Target, ribosome maturation factor RimP from Synechococcaceae: MVHPLVPQVETLAAPVAAKLGFEVVNVIFHTNHNPPVLRVDIRPQDPSQATALEHCEIMSLALEECLDAADLVTGNYVLEISSPGIAEVLSSERDFEVFKGFPVEVTLEPPHKGRQSWVGTLVERQPDALIIAQKGRRIKLPRGAVQAVTLREGIPE

Starting minibinder: SRIERLERLIRENPEDLLGFALRRPRRARSSGRPAERPYPALRVPGGGSLVFDAEGRIVELRNEEYTLEFLIRYLENVEELRERRR

Predicted starting complex, target first:
């Protein structure tokens, strides 16, 4: 279930991104917005670099030229060039530093103290433990049992 | 204000923005209307977002309380991590 324009945009955008040193991560066409939004997520091919706003500016100019020449989209729309979104599932060591204080859900297998799901505020991840806080109490979860740590909706503390 | 605090954090940490975007309004070729200037935006999980003017000032917020708390905490954590040089 994908808007027919998405594959066509992917085909145009991939070589444009590659020539500029980026890769296309995702293409989404939000037809429920007014005007509709065509979103293209990019990141640098060099994994040591993070996506910066200037990368989005460069890609936006290049891709808009290609889209205009191909005349793919009829009517008004917004071209949105974006960094990849934050994965709701935390994975990198950096993630566990920069999301300290954020509400998370921890999924465990095997369960810890009979619970497969623990909700709390992220405190830190140690070599052997994941520490969350619940109402001011620190809870140590065995790191080897952690299957996923997911950002939850809620205001960081 | 918290908006001014966020504007400073964004200005001082331009390489560490997550979910940022550049929005470029596009018009149908046949419309004849002039192109609008592109504008930056940031997206956060859960549907929060903000939009900037050309001077980098925040001019629109969706889900304001959540968006402000998310980005301020995130960017403060980023600054703290950078200062530790981990």
């Amino acid at each position: 279930m994908v808007h027919p324009l998405v594959p066509q945009v992917e085909t145009l955008a991939a070589p444009v991104a590659a020539k500029l040193g980026f890769e296309v991560v995702n293409v989404i066409f939000h037809t429920n917005h007014n005007p509709p939004v065509l979103r293209v997520d990019i990141r640098p091919q060099d994994p040591s670099q993070a996506t910066a706003l200037e990368h989005c500016e460069i890609m936006s100019l290049a891709l808009e030229e290609c889209l205009d020449a191909a005349d793919l989209v009829t009517g008004n729309y917004v071209l949105e060039i974006s960094s990849p979104g934050i994965a709701e599932v935390l994975s990198s060591e950096r993630d566990f530093e920069v999301f300290k204080g954020f509400p998370v859900e921890v999924t465990l297998e095997p369960p810890h103290k009979g619970r497969q799901s623990w909700v709390g505020t992220l405190v830190e991840r140690q070599p052997d433990a994941l520490i969350i806080a619940q109402k001011g109490r620190r809870i140590k979860l065995p790191r080897g049992a952690v299957q996923a740590v997911t950002l939850r909706e809620g205001i960081p503390e | 204000s918290r908006i001014e605090r966020l504007e400073r954090l964004i200005r001082e940490n331009p390489e560490d923005l997550l979910g940022f975007a550049l929005r470029r309004p596009r018009r149908a070729r046949s419309s004849g209307r002039p192109a609008e200037r592109p504008y930056p935006a940031l997206r956060v999980p859960g549907g929060g977002s903000l939009v900037f003017d050309a001077e980098g000032r925040i001019v629109e917020l969706r889900n304001e309380e959540y968006t402000l708390e998310f980005l301020i905490r995130y960017l403060e954590n980023v600054e703290e991590l950078r200062e530790r040089r981990r």

Nothing here is measured: the structures are predicted, and every effect on binding is a computational judgment of the modelled interface.

## Candidate 1: positions 64 and 70

Together, E64A and F70W are computed to be favorable. In the binder's second helix, F70 lies against target I86 and F102; tryptophan keeps these contacts and also reaches F99. A larger ring plausibly covers this hydrophobic patch better, though E64A, which makes no steady target contact, may contribute too. Both changes are carried forward.

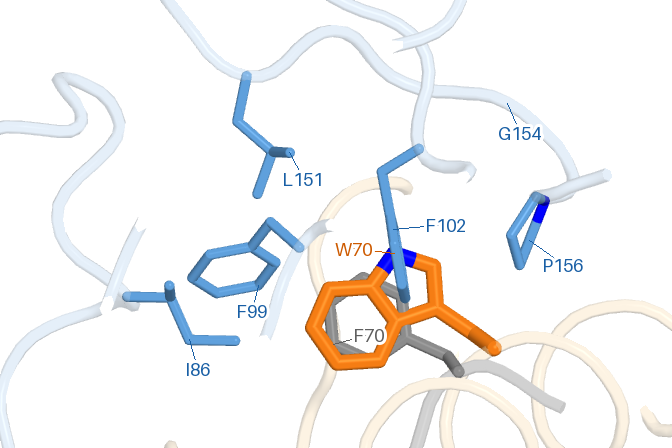
F70W near target I86, F99 and F102, with the old side chain gray, the new one orange and target residues blue. In every panel, a dashed line is a polar contact in that particular model; the description keeps to bonds found in a majority of the models.

## Candidate 2: positions 14 and 43

The pair P14R and R43Y is computed to be about neutral, so the best design so far stands. On the binder's second strand, R43 forms salt bridges with target D41 and E80 and hydrogen bonds with S82 and S83, but sits near the positive R39. Tyrosine only packs against and hydrogen bonds to E80, so lost attraction may offset relieved repulsion. The binder's new R14 just grazes target L53.

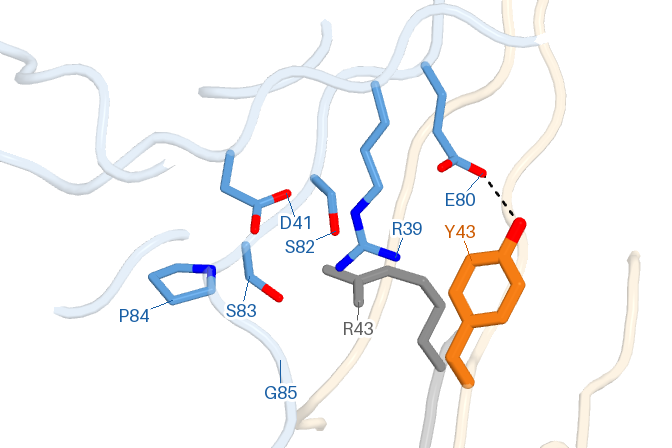
R43Y beside target R39, D41, E80 and S82.

## Candidate 3: positions 23, 62 and 84

R23T, R62Y and R84I are computed to be unfavorable as a set and are dropped. Binder R23, on the first strand, loses its salt bridge to target E80, and R84, on the second helix, loses its bridge to E97. Position 62 had little contact to lose. The binder shifts, and removing charge partners from two acidic sites is a likely reason.

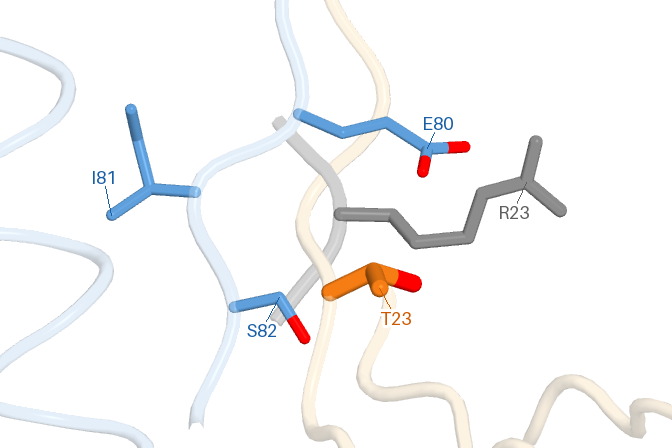
R23T near target E80, I81 and S82, with the old binder laid onto the new pose.

## Candidate 4: positions 25 and 45

Combining P25I with P45E is computed to be strongly unfavorable. Binder I25 takes up the contacts with target C56, E57 and I81 that belonged to binder L22, suggesting that the first strand has slipped out of register in a different pose. On the second strand, glutamate gives up P45's nonpolar contact with target I86. Both prolines stay.

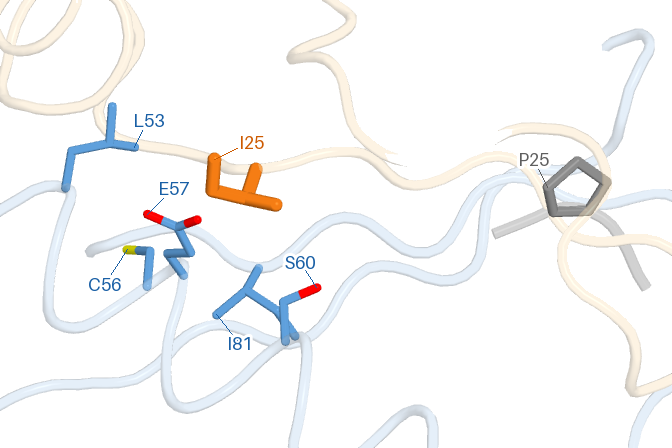
P25I near target C56, E57 and I81, with the old binder laid onto the new pose.

## Candidate 5: positions 20, 44 and 69

The changes F20V, V44L and E69A are computed to be favorable. At the start of the binder's first strand, valine keeps phenylalanine's backbone pairing with target S83 and settles against A52 and L53. Its branched side chain suits a strand, which may help. Binder position 44 still only brushes target I86, while A69 largely withdraws from I155. Credit cannot be divided, and all three are kept.

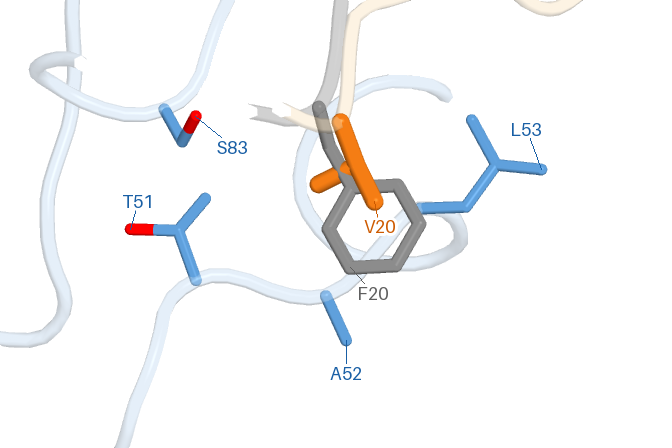
F20V among target T51, A52, L53 and S83.

## Candidate 6: positions 21 and 74

A21G with Y74I is computed to be strongly unfavorable, and neither is kept. Glycine removes the binder's packing on target E80 and S82 and probably loosens the first strand. In the second helix, isoleucine retains tyrosine's contacts with target F99 and F102 but misses V98. With both binding segments trimmed, the pose shifts.

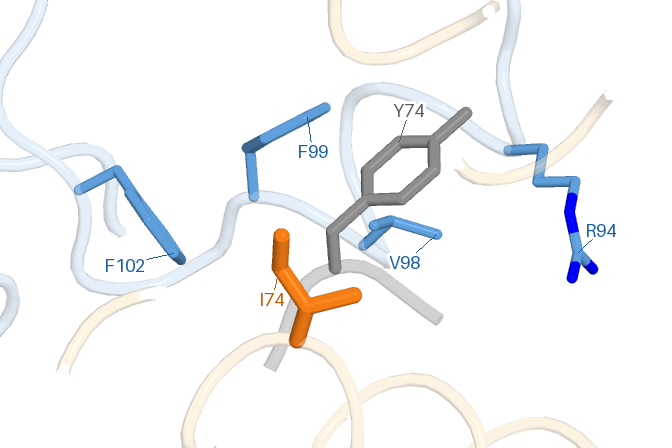
Y74I facing target V98, F99 and F102.

## Candidate 7: positions 27 and 28

R27N and A28P, in the loop after the binder's first strand, are computed to be highly unfavorable. N27 gains a hydrogen bond to target N76, which arginine only skimmed. Proline still touches target G75 but, lacking an amide hydrogen, loses alanine's backbone bond to N76. Packing on target L53, E64 and I86 also thins, so the cost may lie beyond the loop. The pair is discarded.

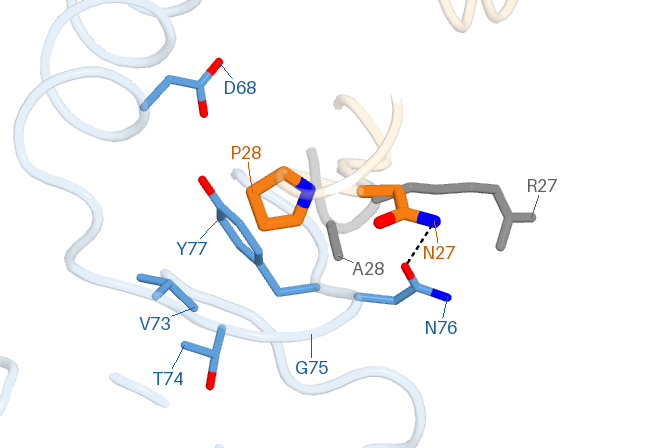
A28P and R27N near target G75, N76 and Y77.

## Candidate 8: positions 14 and 43

Tried again on the updated design, P14R with R43Y is computed to be strongly unfavorable and is set aside. Binder R14 again just grazes target L53. Tyrosine gives up arginine's salt bridges as before, but now packs on target E80 without a hydrogen bond. That may contribute, though it hardly explains so large a difference from candidate 2.

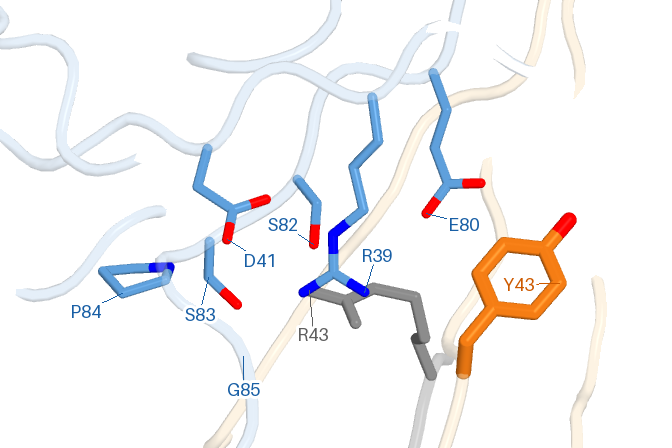
R43Y near target R39, D41, E80 and S83.

## Candidate 9: positions 24 and 29

A strongly unfavorable effect is computed for R24E with R29G, so both arginines stay. Binder R24 reaches from the first strand to a target helix, packing on L61 and forming a salt bridge with E64. Glutamate keeps the bonds to target S60 and L79 but puts negative charge beside E64, a likely cause of the shifted pose. Loop position 29 makes only glancing contacts either way.

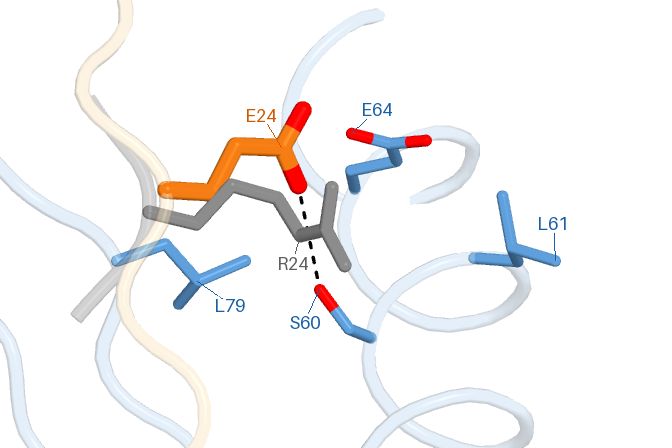
R24E beside target S60, L61, E64 and L79.

## Candidate 10: positions 27 and 40

R27N paired with P40I is computed to be unfavorable and is not kept. Like arginine, asparagine here only skims target G75 and N76. On the binder's second strand, isoleucine loses proline's contact with target L53, as does binder L22. Binder P38 moves onto L53, apparently without making up the loss.

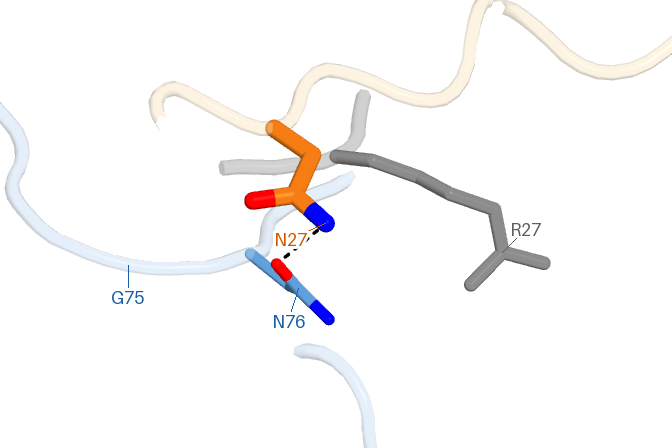
R27N next to target G75 and N76.

## Candidate 11: positions 18 and 43

L18P and R43Y together are computed to be favorable. Proline touches target I86 less than leucine does, but may stiffen the loop leading into the binder's first strand. Y43 packs on and hydrogen bonds to target E80, giving up arginine's salt bridges along with its repulsion from R39. The contacts alone do not explain the gain, and R43Y's mixed results suggest that its context matters. This becomes the best design so far.

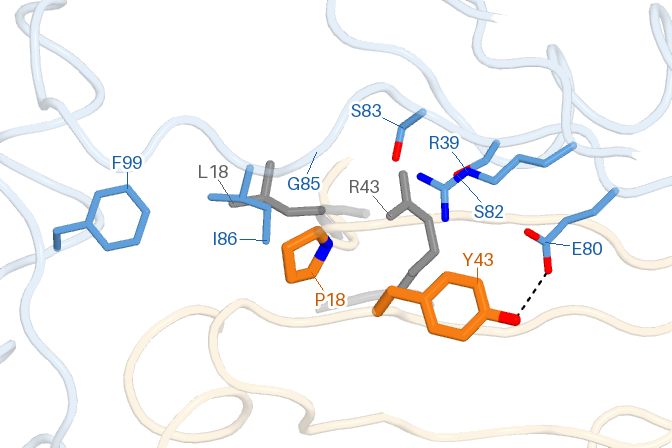
R43Y and L18P near target R39, E80, I86 and F99.

## Candidate 12: positions 14 and 52

P14R with F52V is computed to be unfavorable, and both are dropped. Neither binder position steadily contacts the target, before or after. Losing a loop proline and a bulky third-strand residue might unsettle the binder's own fold, but the interface offers no explanation.

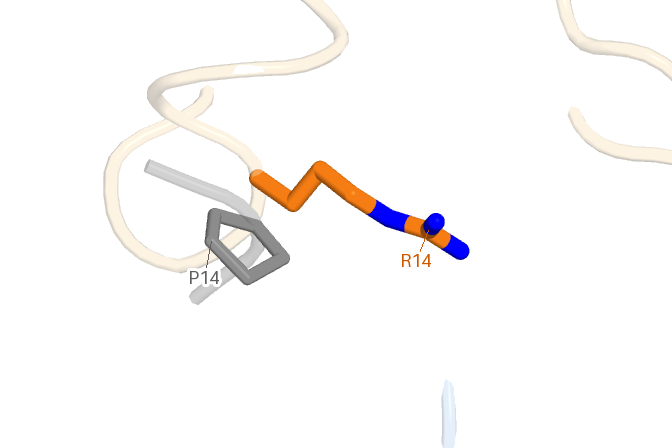
P14R, with no target residue close enough to be drawn.

## Candidate 13: positions 25, 28 and 77

The trio P25I, A28V and N77W is computed to be strongly unfavorable and is discarded. The binder can no longer be placed with confidence, so new contacts are unknown. Tryptophan cannot reproduce the hydrogen bonds from binder N77 to the backbone of target V98 and K100. Valine might crowd target G75, and P25I already accompanied a changed pose in candidate 4.

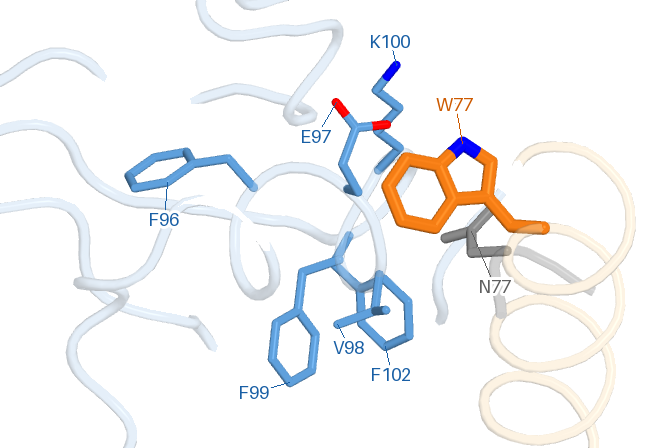
N77W near target V98 and K100, with the variant laid onto the earlier design's pose.

## Candidate 14: positions 28 and 50

A28P with L50V is computed to make little difference, leaving the best design so far in place. Proline trades alanine's backbone hydrogen bond to target N76 for packing and still rests on G75. Binder position 50 has no steady target contact. Proline thus seems tolerable at 28, so it is unlikely to explain candidate 7 alone.

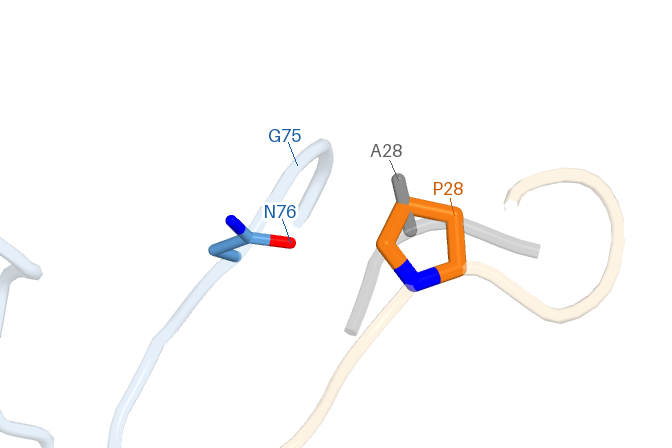
A28P against target G75 and N76.

## Candidate 15: positions 23, 65 and 77

R23E, E65L and N77D are computed to be highly unfavorable, and none is kept. No reliable pose emerges. In the earlier arrangement, binder E23 would face its former salt-bridge partner, target E80, with like charge. D77 could not donate asparagine's hydrogen bonds to the target backbone. Both are likelier causes than replacing binder E65, which only brushes target I155.

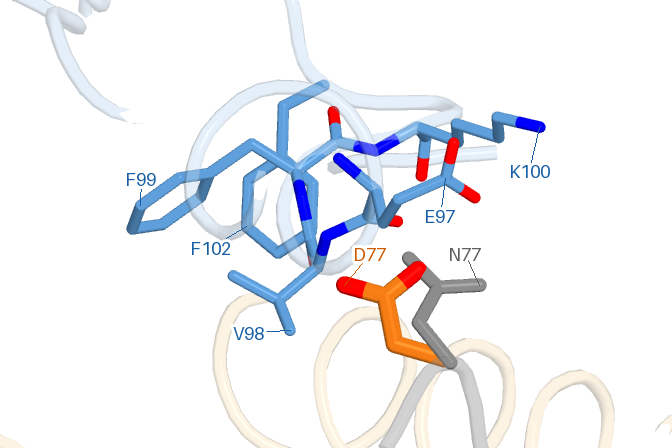
N77D near target E97, V98 and K100, with the variant laid onto the earlier design's pose.

## Candidate 16: positions 28 and 66

Joined with Y66V, A28P is computed to be unfavorable, and the pair is dropped. Proline packs on target G75 and N76 as in the neutral candidate 14, which points toward Y66V. In the binder's second helix, valine exchanges tyrosine's contact with target G154 for one with I155, and it is also a poorer helix former.

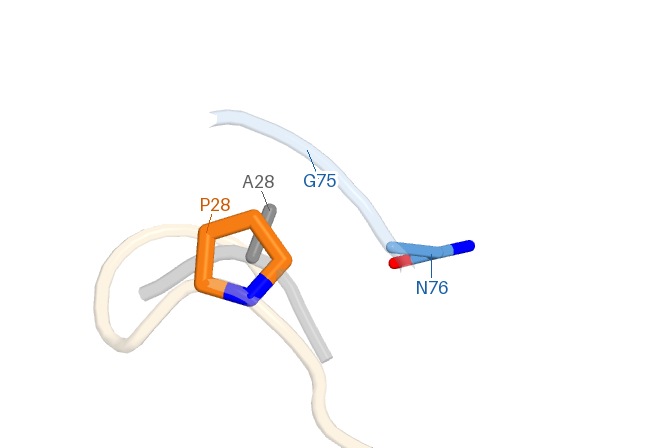
A28P beside target G75 and N76.

## Candidate 17: positions 18 and 27

For P18N with R27I, the effect is computed to be strongly unfavorable, so neither is adopted. N18 gains a backbone hydrogen bond to target S83 but lacks proline's rigidity. I27, like arginine, scarcely meets target N76, and binder R24 loses its packing on target E64. These small differences leave the size of the effect unexplained.

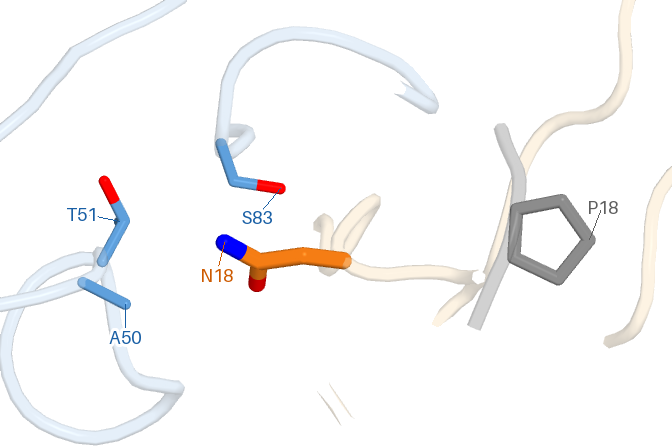
P18N near target A50, T51 and S83, with the old binder laid onto the new pose.

## Candidate 18: positions 27, 28 and 74

R27D, A28D and Y74W are computed to be strongly unfavorable and are not kept. D27 only skims target N76, while D28 loses alanine's hold on G75 and N76. Both add negative charge to a binder loop near the acidic target D68 and D71. Tryptophan keeps tyrosine's contact with target F99 but, like isoleucine earlier, misses V98.

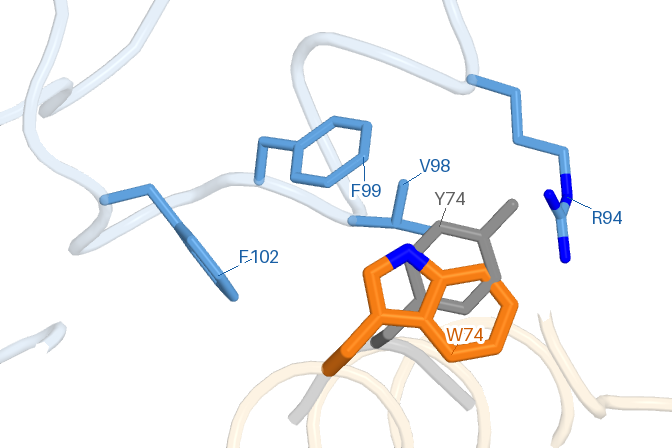
Y74W facing target R94, V98, F99 and F102.

## What the predictions favor

The best design overall is candidate 11, which carries L18P, F20V, R43Y, V44L, E64A, E69A and F70W. Its interface is confidently predicted and is computed to be far more favorable than the starting one.

Final sequence: SRIERLERLIRENPEDLPGVALRRPRRARSSGRPAERPYPALYLPGGGSLVFDAEGRIVELRNAEYTLAWLIRYLENVEELRERRR

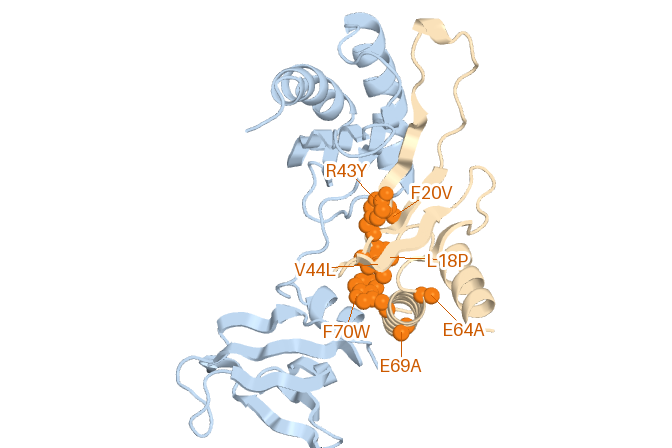
The final complex, with the target pale blue, the binder pale orange and side chains that differ from the start as orange spheres.

Because changes came in groups, individual preferences are inferences. The predictions favor a binder strand, positions 20 to 26, whose backbone pairs with target Y77, L79, I81 and S83. It carries compact nonpolar residues at 20 and 21, leucine at 22 against target L53 and C56, and arginines at 23, 24 and 26 facing target E80, E64 and D68. Nearby, binder P40 and P45 cover target L53 and I86, while Y43 suits E80 in some contexts.

They also favor a helix that lays binder W70 and Y74 over target I86, V98, F99 and F102, with Y66 against G154. Binder R73 and N77 donate hydrogen bonds to the target backbone, and R84 pairs with target E97.

The predictions discourage acidic residues facing the target's acidic sites, glycine in the pairing strand, and replacing Y74 or N77. Binder P14, P25 and R27 also seem best left alone despite their slight or absent contacts, since no candidate replacing them is computed to be favorable.